Nanobody design against an ASCH domain-containing protein

The target was an ASCH domain-containing protein from Actinomycetes, possibly a single domain of it, with this sequence: MSARPTAMPVRAHEMGIYKRYFDLIATGRKTTEIRVNDASRKKIKEGSLIRFRCQGDEVLTRVTRVARYANFDEMFDHESVASVNPLATREEQVNNIRQIYPPEREALGVVAIGIQLVDPPRTI

The binder was a 115-residue nanobody (VHH) that started as: QVQLQESGGGLVQAGGSLRLSCAASGSISSNNLMTWYRQAPGKQREWVATMSSSGRTLYASSVEGRFTLSRDNAKNTVYLQMNSLKPEDTAVYYCNLDQGFKDYWGQGTQVTVSS

A model of the two together, with the target as the first chain:
């Protein structure tokens, strides 16, 4: 992504993301993003745009689907583990997420966000 | 601080094999990813393959079945075994270590596959 298009005029939800997940999104290997369902995540709807940013790089995605669950265990009963992270098992992913989010944050509910690249990557 | 050293690049005929090494030194977290990228002249850097610290792997479709990652945890080294090499595999290969909050890059090693 050394040559990016000109700045996008379209309003998008902005999300920072670690490189390991950014690379998976940018290559089309991660098609589901997961977050706790706080006030700002409740605004994300089908058709919304999300711009993921990492280390000066960005990728634009369109939300194809939004599904809300009571907690991460219920979410992974319904969502593809590989679609979230093909490099980790369900157990590893749940453990990692709960290191990020304490129980009181998870109690807000969780959201699985289906994403599709707006401008597909030039590298695979 | 972490330092990465790639090695094992060179010139090889089509159909041949090479083994790249990426040796990491310094403070390395137990939850890391080691990734190979490659870049041919005039092209964008391309993801090739990733290995988690637990040994799970993911490969680009262009190299799956031909390239294999392995690691030696005692040496903090990841290897990329490249078999059935093609001229289109010609590139500078870069190693990246992702420790979550920070990632590190090696200087690269040239792989040239002649027809």
């Amino acid at each position: 992504m050394s040559a990016r298009p000109t700045a996008m005029p379209v309003r998008a939800h902005e999300m920072g993301i670690y490189k390991r997940y950014f690379d998976l999104i940018a290559t089309g290997r991660k098609t589901t993003e997961i977050r706790v369902n706080d006030a700002s995540r409740k605004k994300i709807k089908e058709g919304s745009l999300i711009r993921f940013r990492c280390q000066g790089d960005e990728v634009l995605t369109r939300v194809t689907r939004v599904a809300r669950y009571a907690n991460f265990d219920e979410m992974f009963d319904h969502e593809s583990v590989a679609s979230v992270n093909p490099l980790a098992t369900r157990e590893e992913q749940v453990n990692n997420i709960r290191q990020i989010y304490p129980p009181e944050r998870e109690a807000l509910g969780v959201v699985a966000i289906g994403i599709q690249l707006v401008d597909p990557p030039r590298t695979i | 601080q972490v330092q990465l050293q790639e090695s094992g690049g060179g010139l090889v005929q089509a159909g041949g094999s090479l083994r790249l090494s990426c040796a990491a030194s310094g403070s390395i977290s137990s939850n890391n990813l080691m990734t190979w990228y490659r870049q041919a002249p005039g092209k964008q850097r391309e993801w090739v393959a990733t290995m988690s610290s637990s040994g799970r792997t993911l490969y680009a479709s262009s190299v799956e079945g031909r390239f294999t990652l392995s690691r030696d945890n005692a040496k903090n080294t990841v290897y990329l075994q490249m078999n059935s090499l093609k001229p289109e595999d010609t590139a500078v290969y870069y190693c990246n270590l992702d420790q979550g909050f920070k990632d590190y890059w090696g200087q690269g090693t040239q792989v040239t596959v002649s027809s």

Residues are numbered sequentially along each chain, not by an antibody scheme. All structures and outcomes here were predicted by computation, and none was checked by experiment.

The site on the target included the helical residues K19, R20, D23 and T27, flanked by Y18 and R29, along with Q55, the N85 to T89 loop and the helical E92, N96, Q99 and I100. At the start, the binder's CDR1 and CDR3 met at target R20, CDR2 covered target L87 and R29, and framework Y37 and W47 reached target D23 and T27. Each variant was built on the best design so far, called the baseline.

The first variant was T50A+D98N. In CDR2, T50 had packed against target L87, and in CDR3, D98 had formed a salt bridge and hydrogen bonds with target R20. Modelled in complex with the target, this was seemingly a much stronger binder. A50 only grazed L87, N98 hydrogen-bonded to R20 without the salt bridge, and binder E46 and S62 gained contact with target I124. The smaller alanine may have let the binder settle differently, but neither mutation was tested alone. Both entered the baseline.

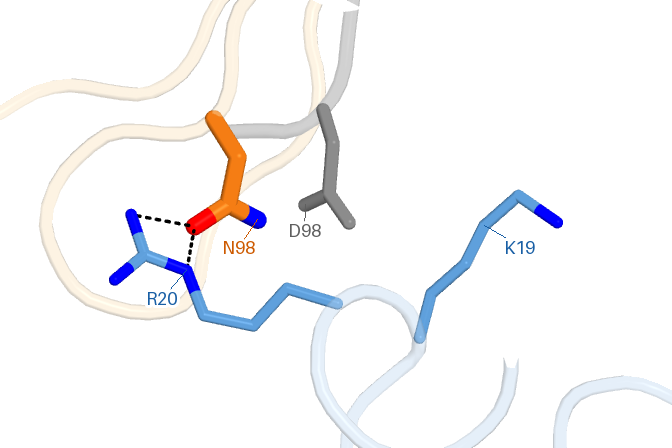
D98N beside target K19 and R20, with the old side chain gray, the new one orange and target residues blue. The close-ups each come from a single predicted structure, whose polar contacts are dashed; some don't hold up in repeat predictions, and the text doesn't count them.

L33A+N98D shortened a CDR1 leucine that touched target R20 and L87, and reverted the asparagine bonded to R20. Predicted binding worsened. The salt bridge returned, but A33 no longer reached L87, the pose shifted, and contacts with target I100 and I124 disappeared despite new hydrogen bonds elsewhere. Position 33 probably needed enough length to span R20 and L87.

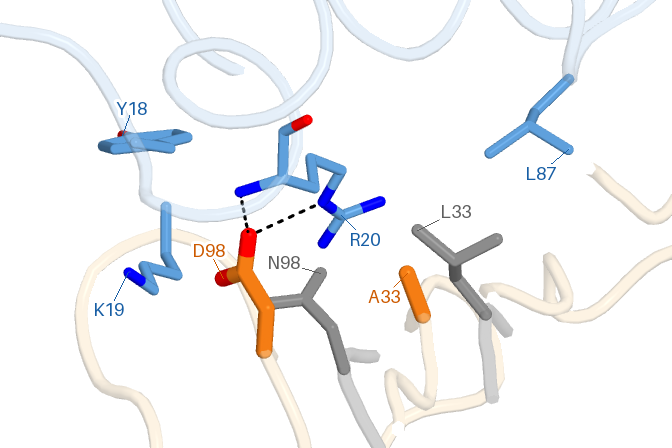
N98D and L33A with target Y18, K19, R20 and L87.

In Y59S+F101L, CDR2 Y59 had bonded through its backbone to target R29, and CDR3 F101 had rested against target Y18, Q99 and I100. Carrying this pair, the binder was predicted to be impaired relative to the baseline. S59 kept the backbone bond, whereas L101 lost Q99, and the contacts with target I124 went too. Leucine may have filled the space less well than a ring.

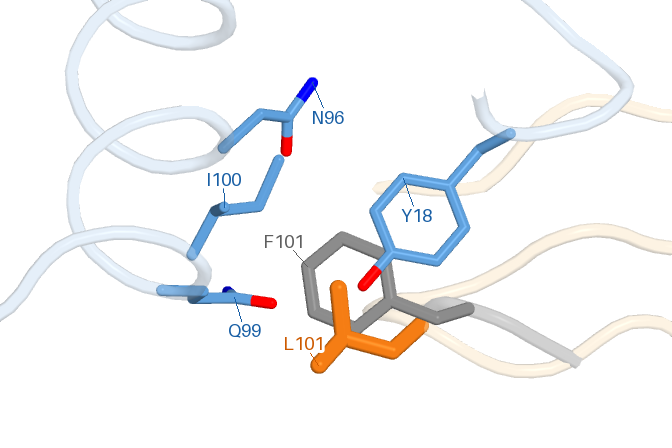
F101L among target Y18, N96, Q99 and I100.

N31Y+S54D+R56S+L58V altered CDR1 and CDR2. N31 had hydrogen-bonded to target N96, S54 had brushed target E92, R56 had lain on target L87 and A88, and L58 on target R29, P86 and L87. The binder bearing these mutations greatly underperformed the baseline in the prediction. It could not be placed reliably, so its contacts were unknown. Shortening both 56 and 58 plausibly removed much of the cover over L87.

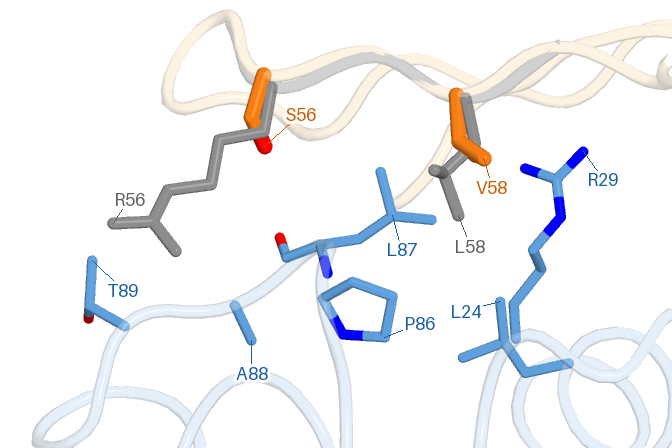
L58V and R56S, overlaid on the baseline pose, near target R29, P86, L87 and A88.

S52D+F101A replaced a CDR2 serine at the edge of target L87 and the ring touching target Y18, Q99 and I100. When introduced, the pair was predicted to impair binding severely. No dependable pose emerged. A carboxylate beside a hydrophobic leucine could have been costly to desolvate, adding to the loss of aromatic packing.

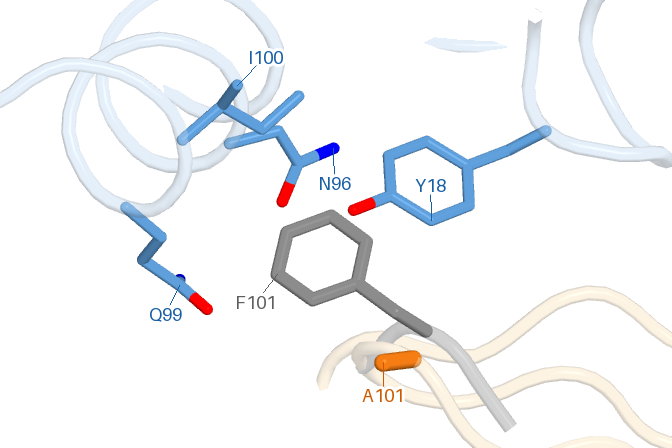
F101A, overlaid on the baseline pose, near target Y18, Q99 and I100.

R56N+F101M changed the same ring, together with the arginine lying on target L87 and A88. The modelled variant appeared to be a far weaker binder. N56 kept only L87, M101 kept only target Y18, and binder S62 left target I124. Thinner packing on two separate patches was the likely cause.

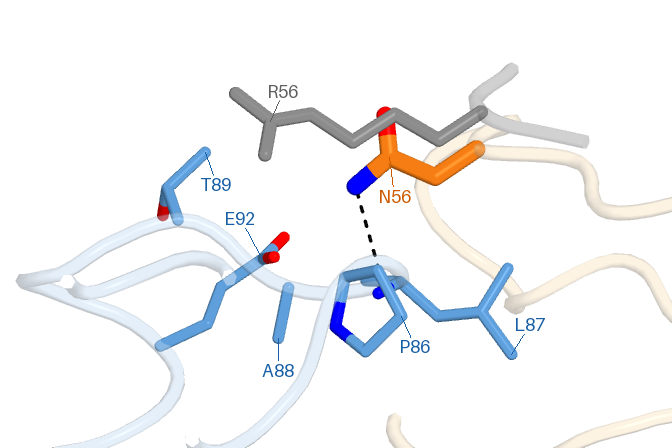
R56N beside target P86, L87, A88 and T89.

Before S54R+R56I+N98D+D103Q, S54 had skimmed target E92, R56 had covered target L87 and A88, N98 had bonded to target R20, and CDR3 D103 had lightly touched target K19 and Q55. Computed binding worsened sharply. Yet R54 and D98 made salt bridges with E92 and R20, I56 retained both loop contacts, and Q103 leaned on K19. Contacts with target I100 and I124 were lost, but the interface did not readily explain so large a drop.

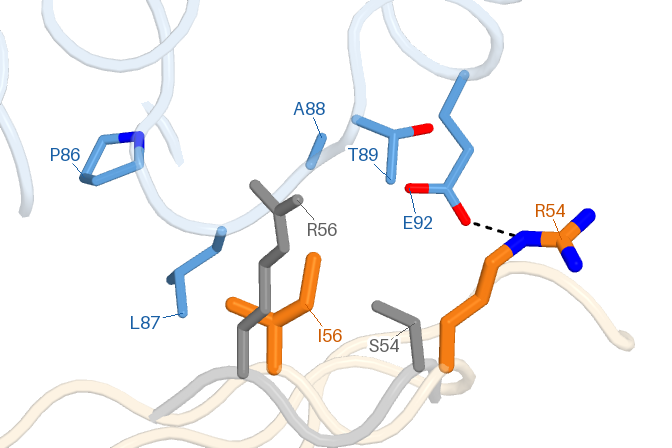
R56I and S54R with target L87, A88, T89 and E92.

L33F+N98F put rings in place of the leucine spanning target R20 and L87 and the asparagine bonded to R20. With these mutations, the binder was expected to be heavily impaired. F33 kept both contacts, while F98 packed against target Y18 and R20 without hydrogen bonds, and binder S62 lost target I124. This suggested that R20 needed a polar partner at 98, although F33 could have contributed.

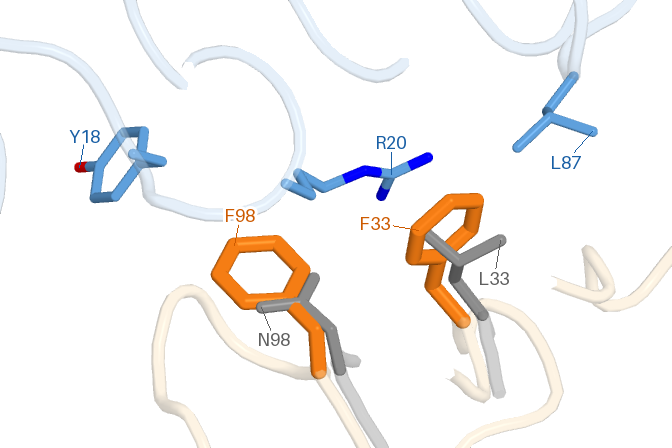
L33F and N98F around target Y18, R20 and L87.

N31S+R56Y exchanged the asparagine bonded to target N96 and the arginine over target L87 and A88. This binder fell far short of the baseline in predicted binding. Its position on the target was uncertain. Serine may have been too short to reach N96, or tyrosine too rigid to follow the loop.

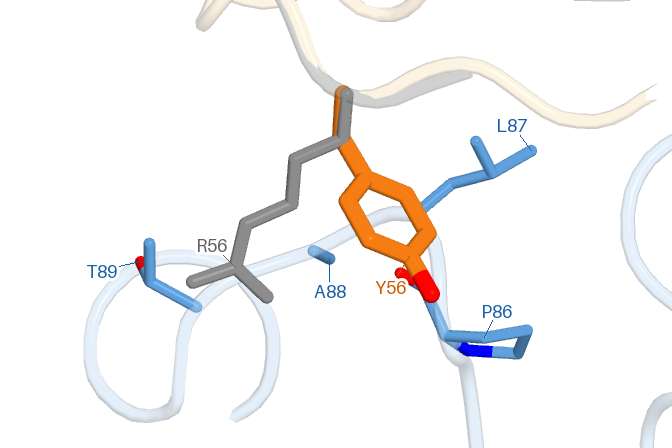
R56Y, overlaid on the baseline pose, beside target L87, A88 and T89.

A50F+R56K+L58E+D103E changed three residues around target L87, of which L58 also touched target R29 and P86, plus the aspartate near target K19 and Q55. Together, the mutations were predicted to weaken binding greatly, and no trustworthy complex was obtained. Although glutamate might have paired with R29, added charge and bulk around L87 probably suited that nonpolar patch poorly.

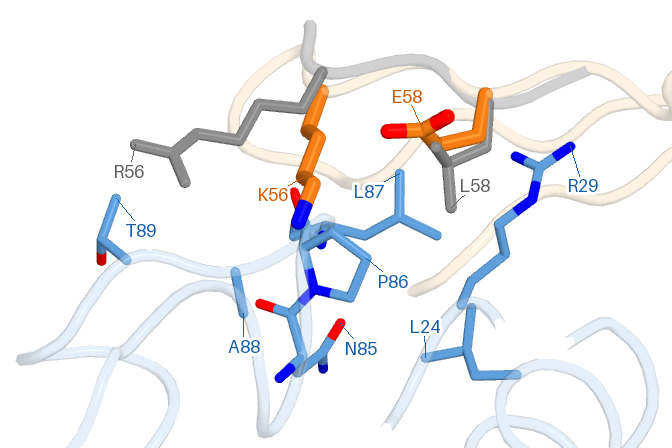
L58E and R56K, overlaid on the baseline pose, near target R29, P86, L87 and A88.

In N32E+L58W+F101I+D103Q, CDR1 N32 had grazed target R20, and D103 target K19 and Q55. L58 had packed against target R29, P86 and L87, and F101 against target Y18, Q99 and I100. As modelled, the variant seemed a much weaker binder. It had no reliable pose, so crowding by tryptophan was only one possible explanation.

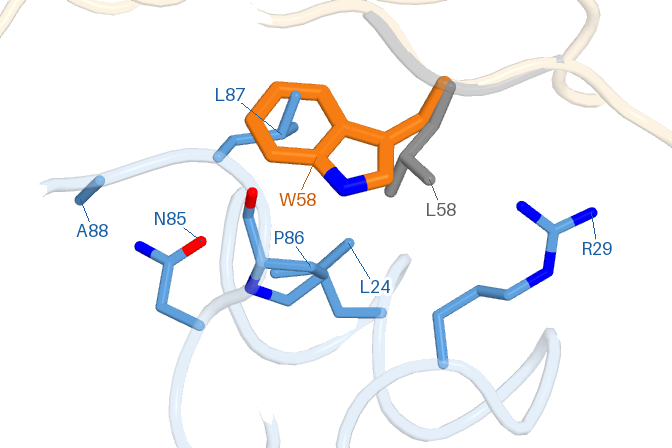
L58W, overlaid on the baseline pose, near target L24, R29, P86 and L87.

F101A+D103L removed the ring on target Y18, Q99 and I100 and the charge near target K19 and Q55. Predicted binding declined. A101 retained only Y18 and binder E46 lost target I124, while L103 packed against K19 and Q55. The new packing apparently did not make up for the missing ring. The decline was milder than with S52D+F101A, which cast suspicion on S52D, unless L103 was compensating here.

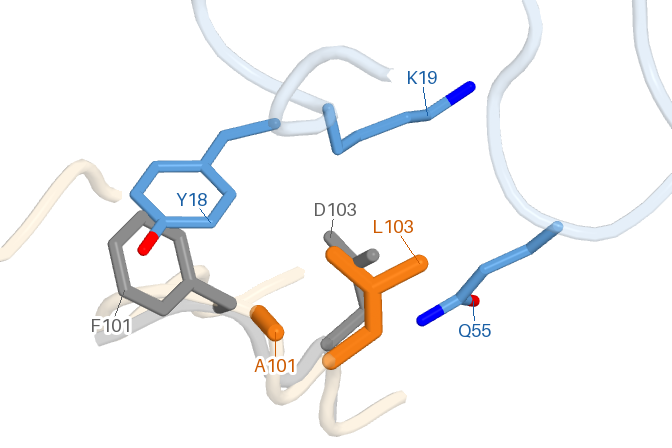
F101A and D103L near target Y18, K19 and Q55, with the old binder overlaid on the new pose.

N32E+S52F+R56V+F101Y replaced two residues in marginal contact with target R20 and L87, the arginine on target L87 and A88, and the ring on target Y18, Q99 and I100. Carrying all four, the binder was computed to be greatly impaired. No pose was credible enough to interpret, though reshaping CDR2 at two places may have spoiled its fit around L87.

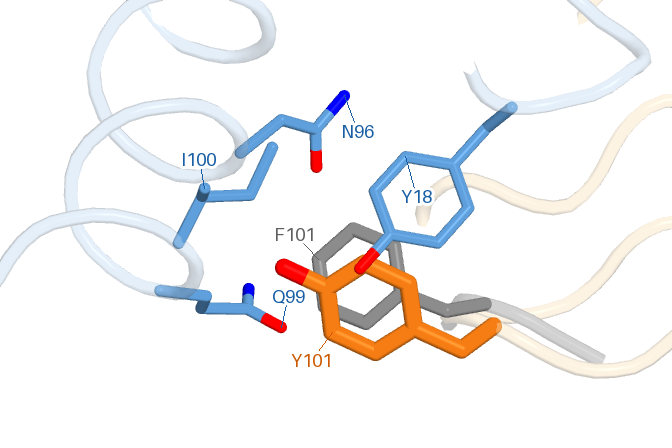
F101Y, overlaid on the baseline pose, among target Y18, N96, Q99 and I100.

L33Y+F101Y placed tyrosines where leucine had touched target R20 and L87 and phenylalanine had touched target Y18, Q99 and I100. The binder bearing them outperformed the baseline in predicted binding. Y33 kept both contacts and added a hydrogen bond to target N85, which the phenylalanine tried there earlier could not offer. Y101 lay against target I17 and Y18, with a backbone bond to target Q55. Binder N31 and Y37 gained bonds to target R20 and K19, respectively, though S62 left target I124. Combining ring packing with polar bonds probably helped, and both mutations were carried forward.

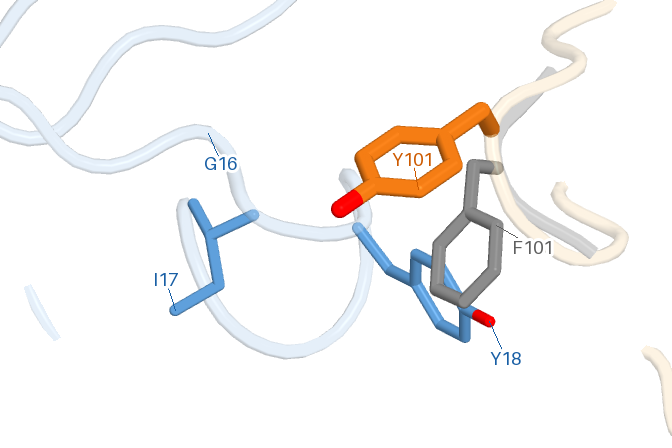
F101Y near target G16, I17 and Y18, with the old binder overlaid on the new pose.

N98S+D103N changed two residues that now rested on target K19, with N98 also bonded to target R20. Introducing them was predicted to damage binding badly. N103 gained a hydrogen bond to target Q55, but S98 hardly reached K19 or R20, binder N31 lost its bonds to R20, and Y37 stopped packing against target D23. Serine was probably too short to sustain the network around R20.

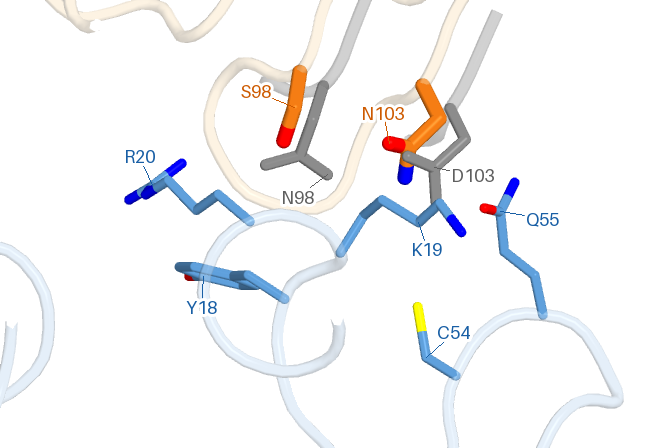
D103N and N98S with target K19, R20 and Q55.

Before Y33L+S52D+Y101H+D103Y, Y33 had engaged target R20, N85 and L87, and S52 had bonded to the L87 backbone. Y101 had contacted target I17, Y18 and Q55, and D103 target K19. The modelled variant looked a far weaker binder and lacked a well-defined pose. Leucine could not supply the bond to N85, and aspartate at 52 was again suspect, but the causes could not be separated.

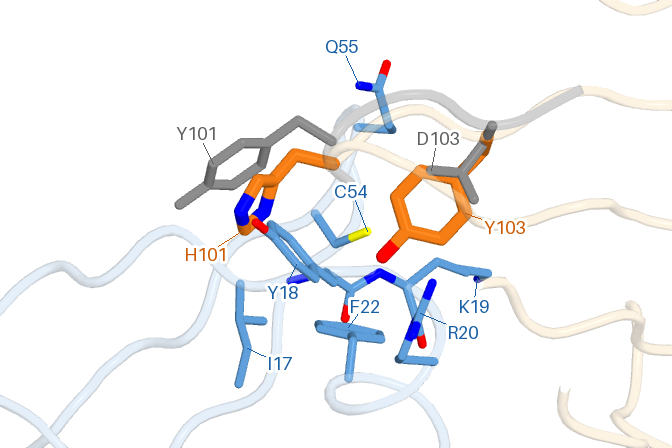
D103Y and Y101H, overlaid on the baseline pose, near target I17, Y18, K19 and Q55.

Y33V+R56T substituted the tyrosine touching target R20, N85 and L87 and the arginine resting on L87. Predicted binding fell steeply, and the binder's placement became unreliable. Two short, branched side chains probably could not enclose the target loop as the longer ones had.

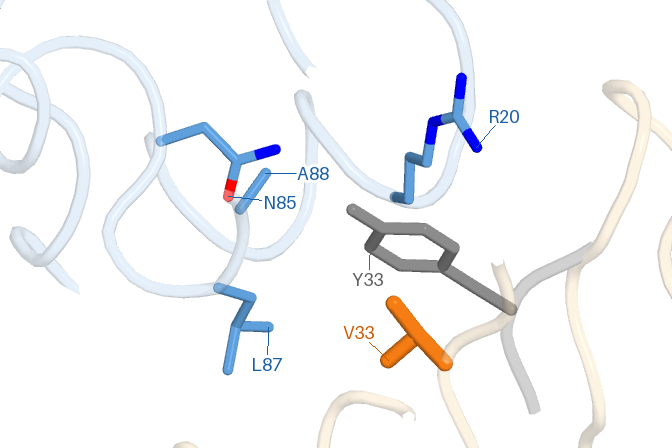
Y33V with target R20, N85, L87 and A88.

In G55D+N98D+G100M+D103L, CDR2 G55 had made no consistent contact and CDR3 G100 had skimmed target Y18, K19 and R20. N98 had bonded to R20, and both it and D103 had touched K19. With this set, the binder was predicted to be improved over the baseline. D98 restored the salt bridge to R20 and L103 lay against K19, while D55 still had no stable partner and M100 only brushed R20 and target Q99. Binder S52 gained packing on target L87, and R56 reached target T89 and bonded to the A88 backbone, although N31, Y37 and Y101 each gave up some contact. D98 had also appeared in less successful designs, so any benefit probably depended on its surroundings. All four mutations joined the baseline.

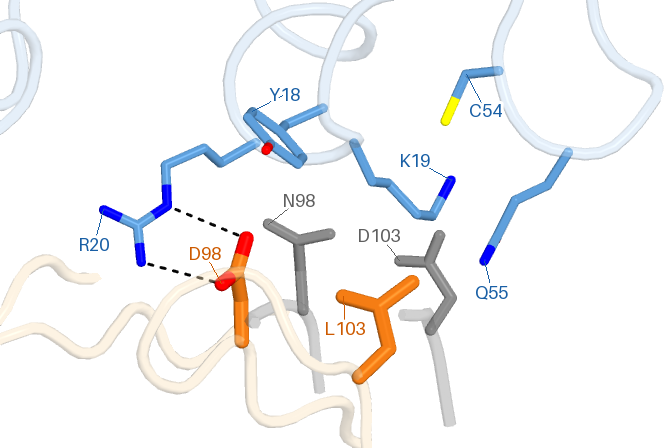
N98D and D103L with target Y18, K19, R20 and Q55.

For Y33M+T57L+Y59T+Y101E, Y33 had held target R20, N85 and L87, CDR2 T57 had grazed L87, and the Y59 backbone had bonded to target R29. Y101 had sat among target Y18, R20, Y21 and I100, hydrogen-bonded to Y21. This binder greatly underperformed the baseline in the model. M33 lost the bond to N85, E101 kept only a faint touch on Y18, and binder R56 lost its bond to target A88 and its packing on T89. Contacts at 57 and 59 were unchanged, so losing the tyrosines at 33 and 101 was the likelier cause.

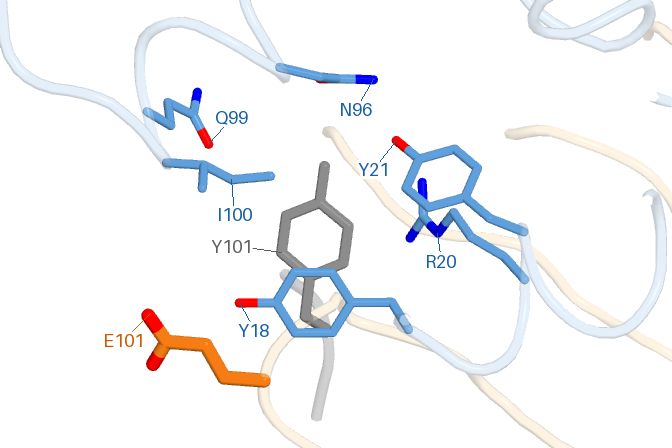
Y101E among target Y18, R20, Y21 and I100.

The best design overall was L33Y+T50A+G55D+G100M+F101Y+D103L, with position 98 back at its original aspartate. It had a confidently modelled interface and was predicted to bind far better than the starting nanobody. Its sequence was: QVQLQESGGGLVQAGGSLRLSCAASGSISSNNYMTWYRQAPGKQREWVAAMSSSDRTLYASSVEGRFTLSRDNAKNTVYLQMNSLKPEDTAVYYCNLDQMYKLYWGQGTQVTVSS

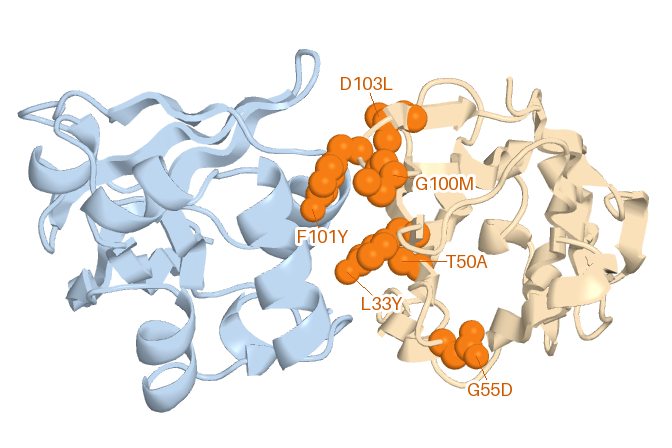
The whole final complex, with the target pale blue, the binder pale orange and side chains that differ from the start as orange spheres.

The predictions favored a binder that held target R20 and the loop around target L87 together. Tyrosine at binder position 33 spanned both and bonded to target N85. Position 98 suited aspartate or asparagine as a polar partner for R20, and 101 suited an aromatic ring against target Y18, with tyrosine also able to bond to target Y21. Around L87, the preferred CDR2 had small residues at 50 and 52, arginine at 56 and leucine at 58. Binder L103 and framework Y37, W47 and W105 completed the interface over target K19, D23 and T27.

The predictions disfavored short side chains at 33, serine or phenylalanine at 98, and nonaromatic residues at 101. Every variant that changed S52, R56 or L58 fared far worse, and extra salt bridges did not guarantee a gain. Because mutations always came in groups, these preferences were inferred from combinations.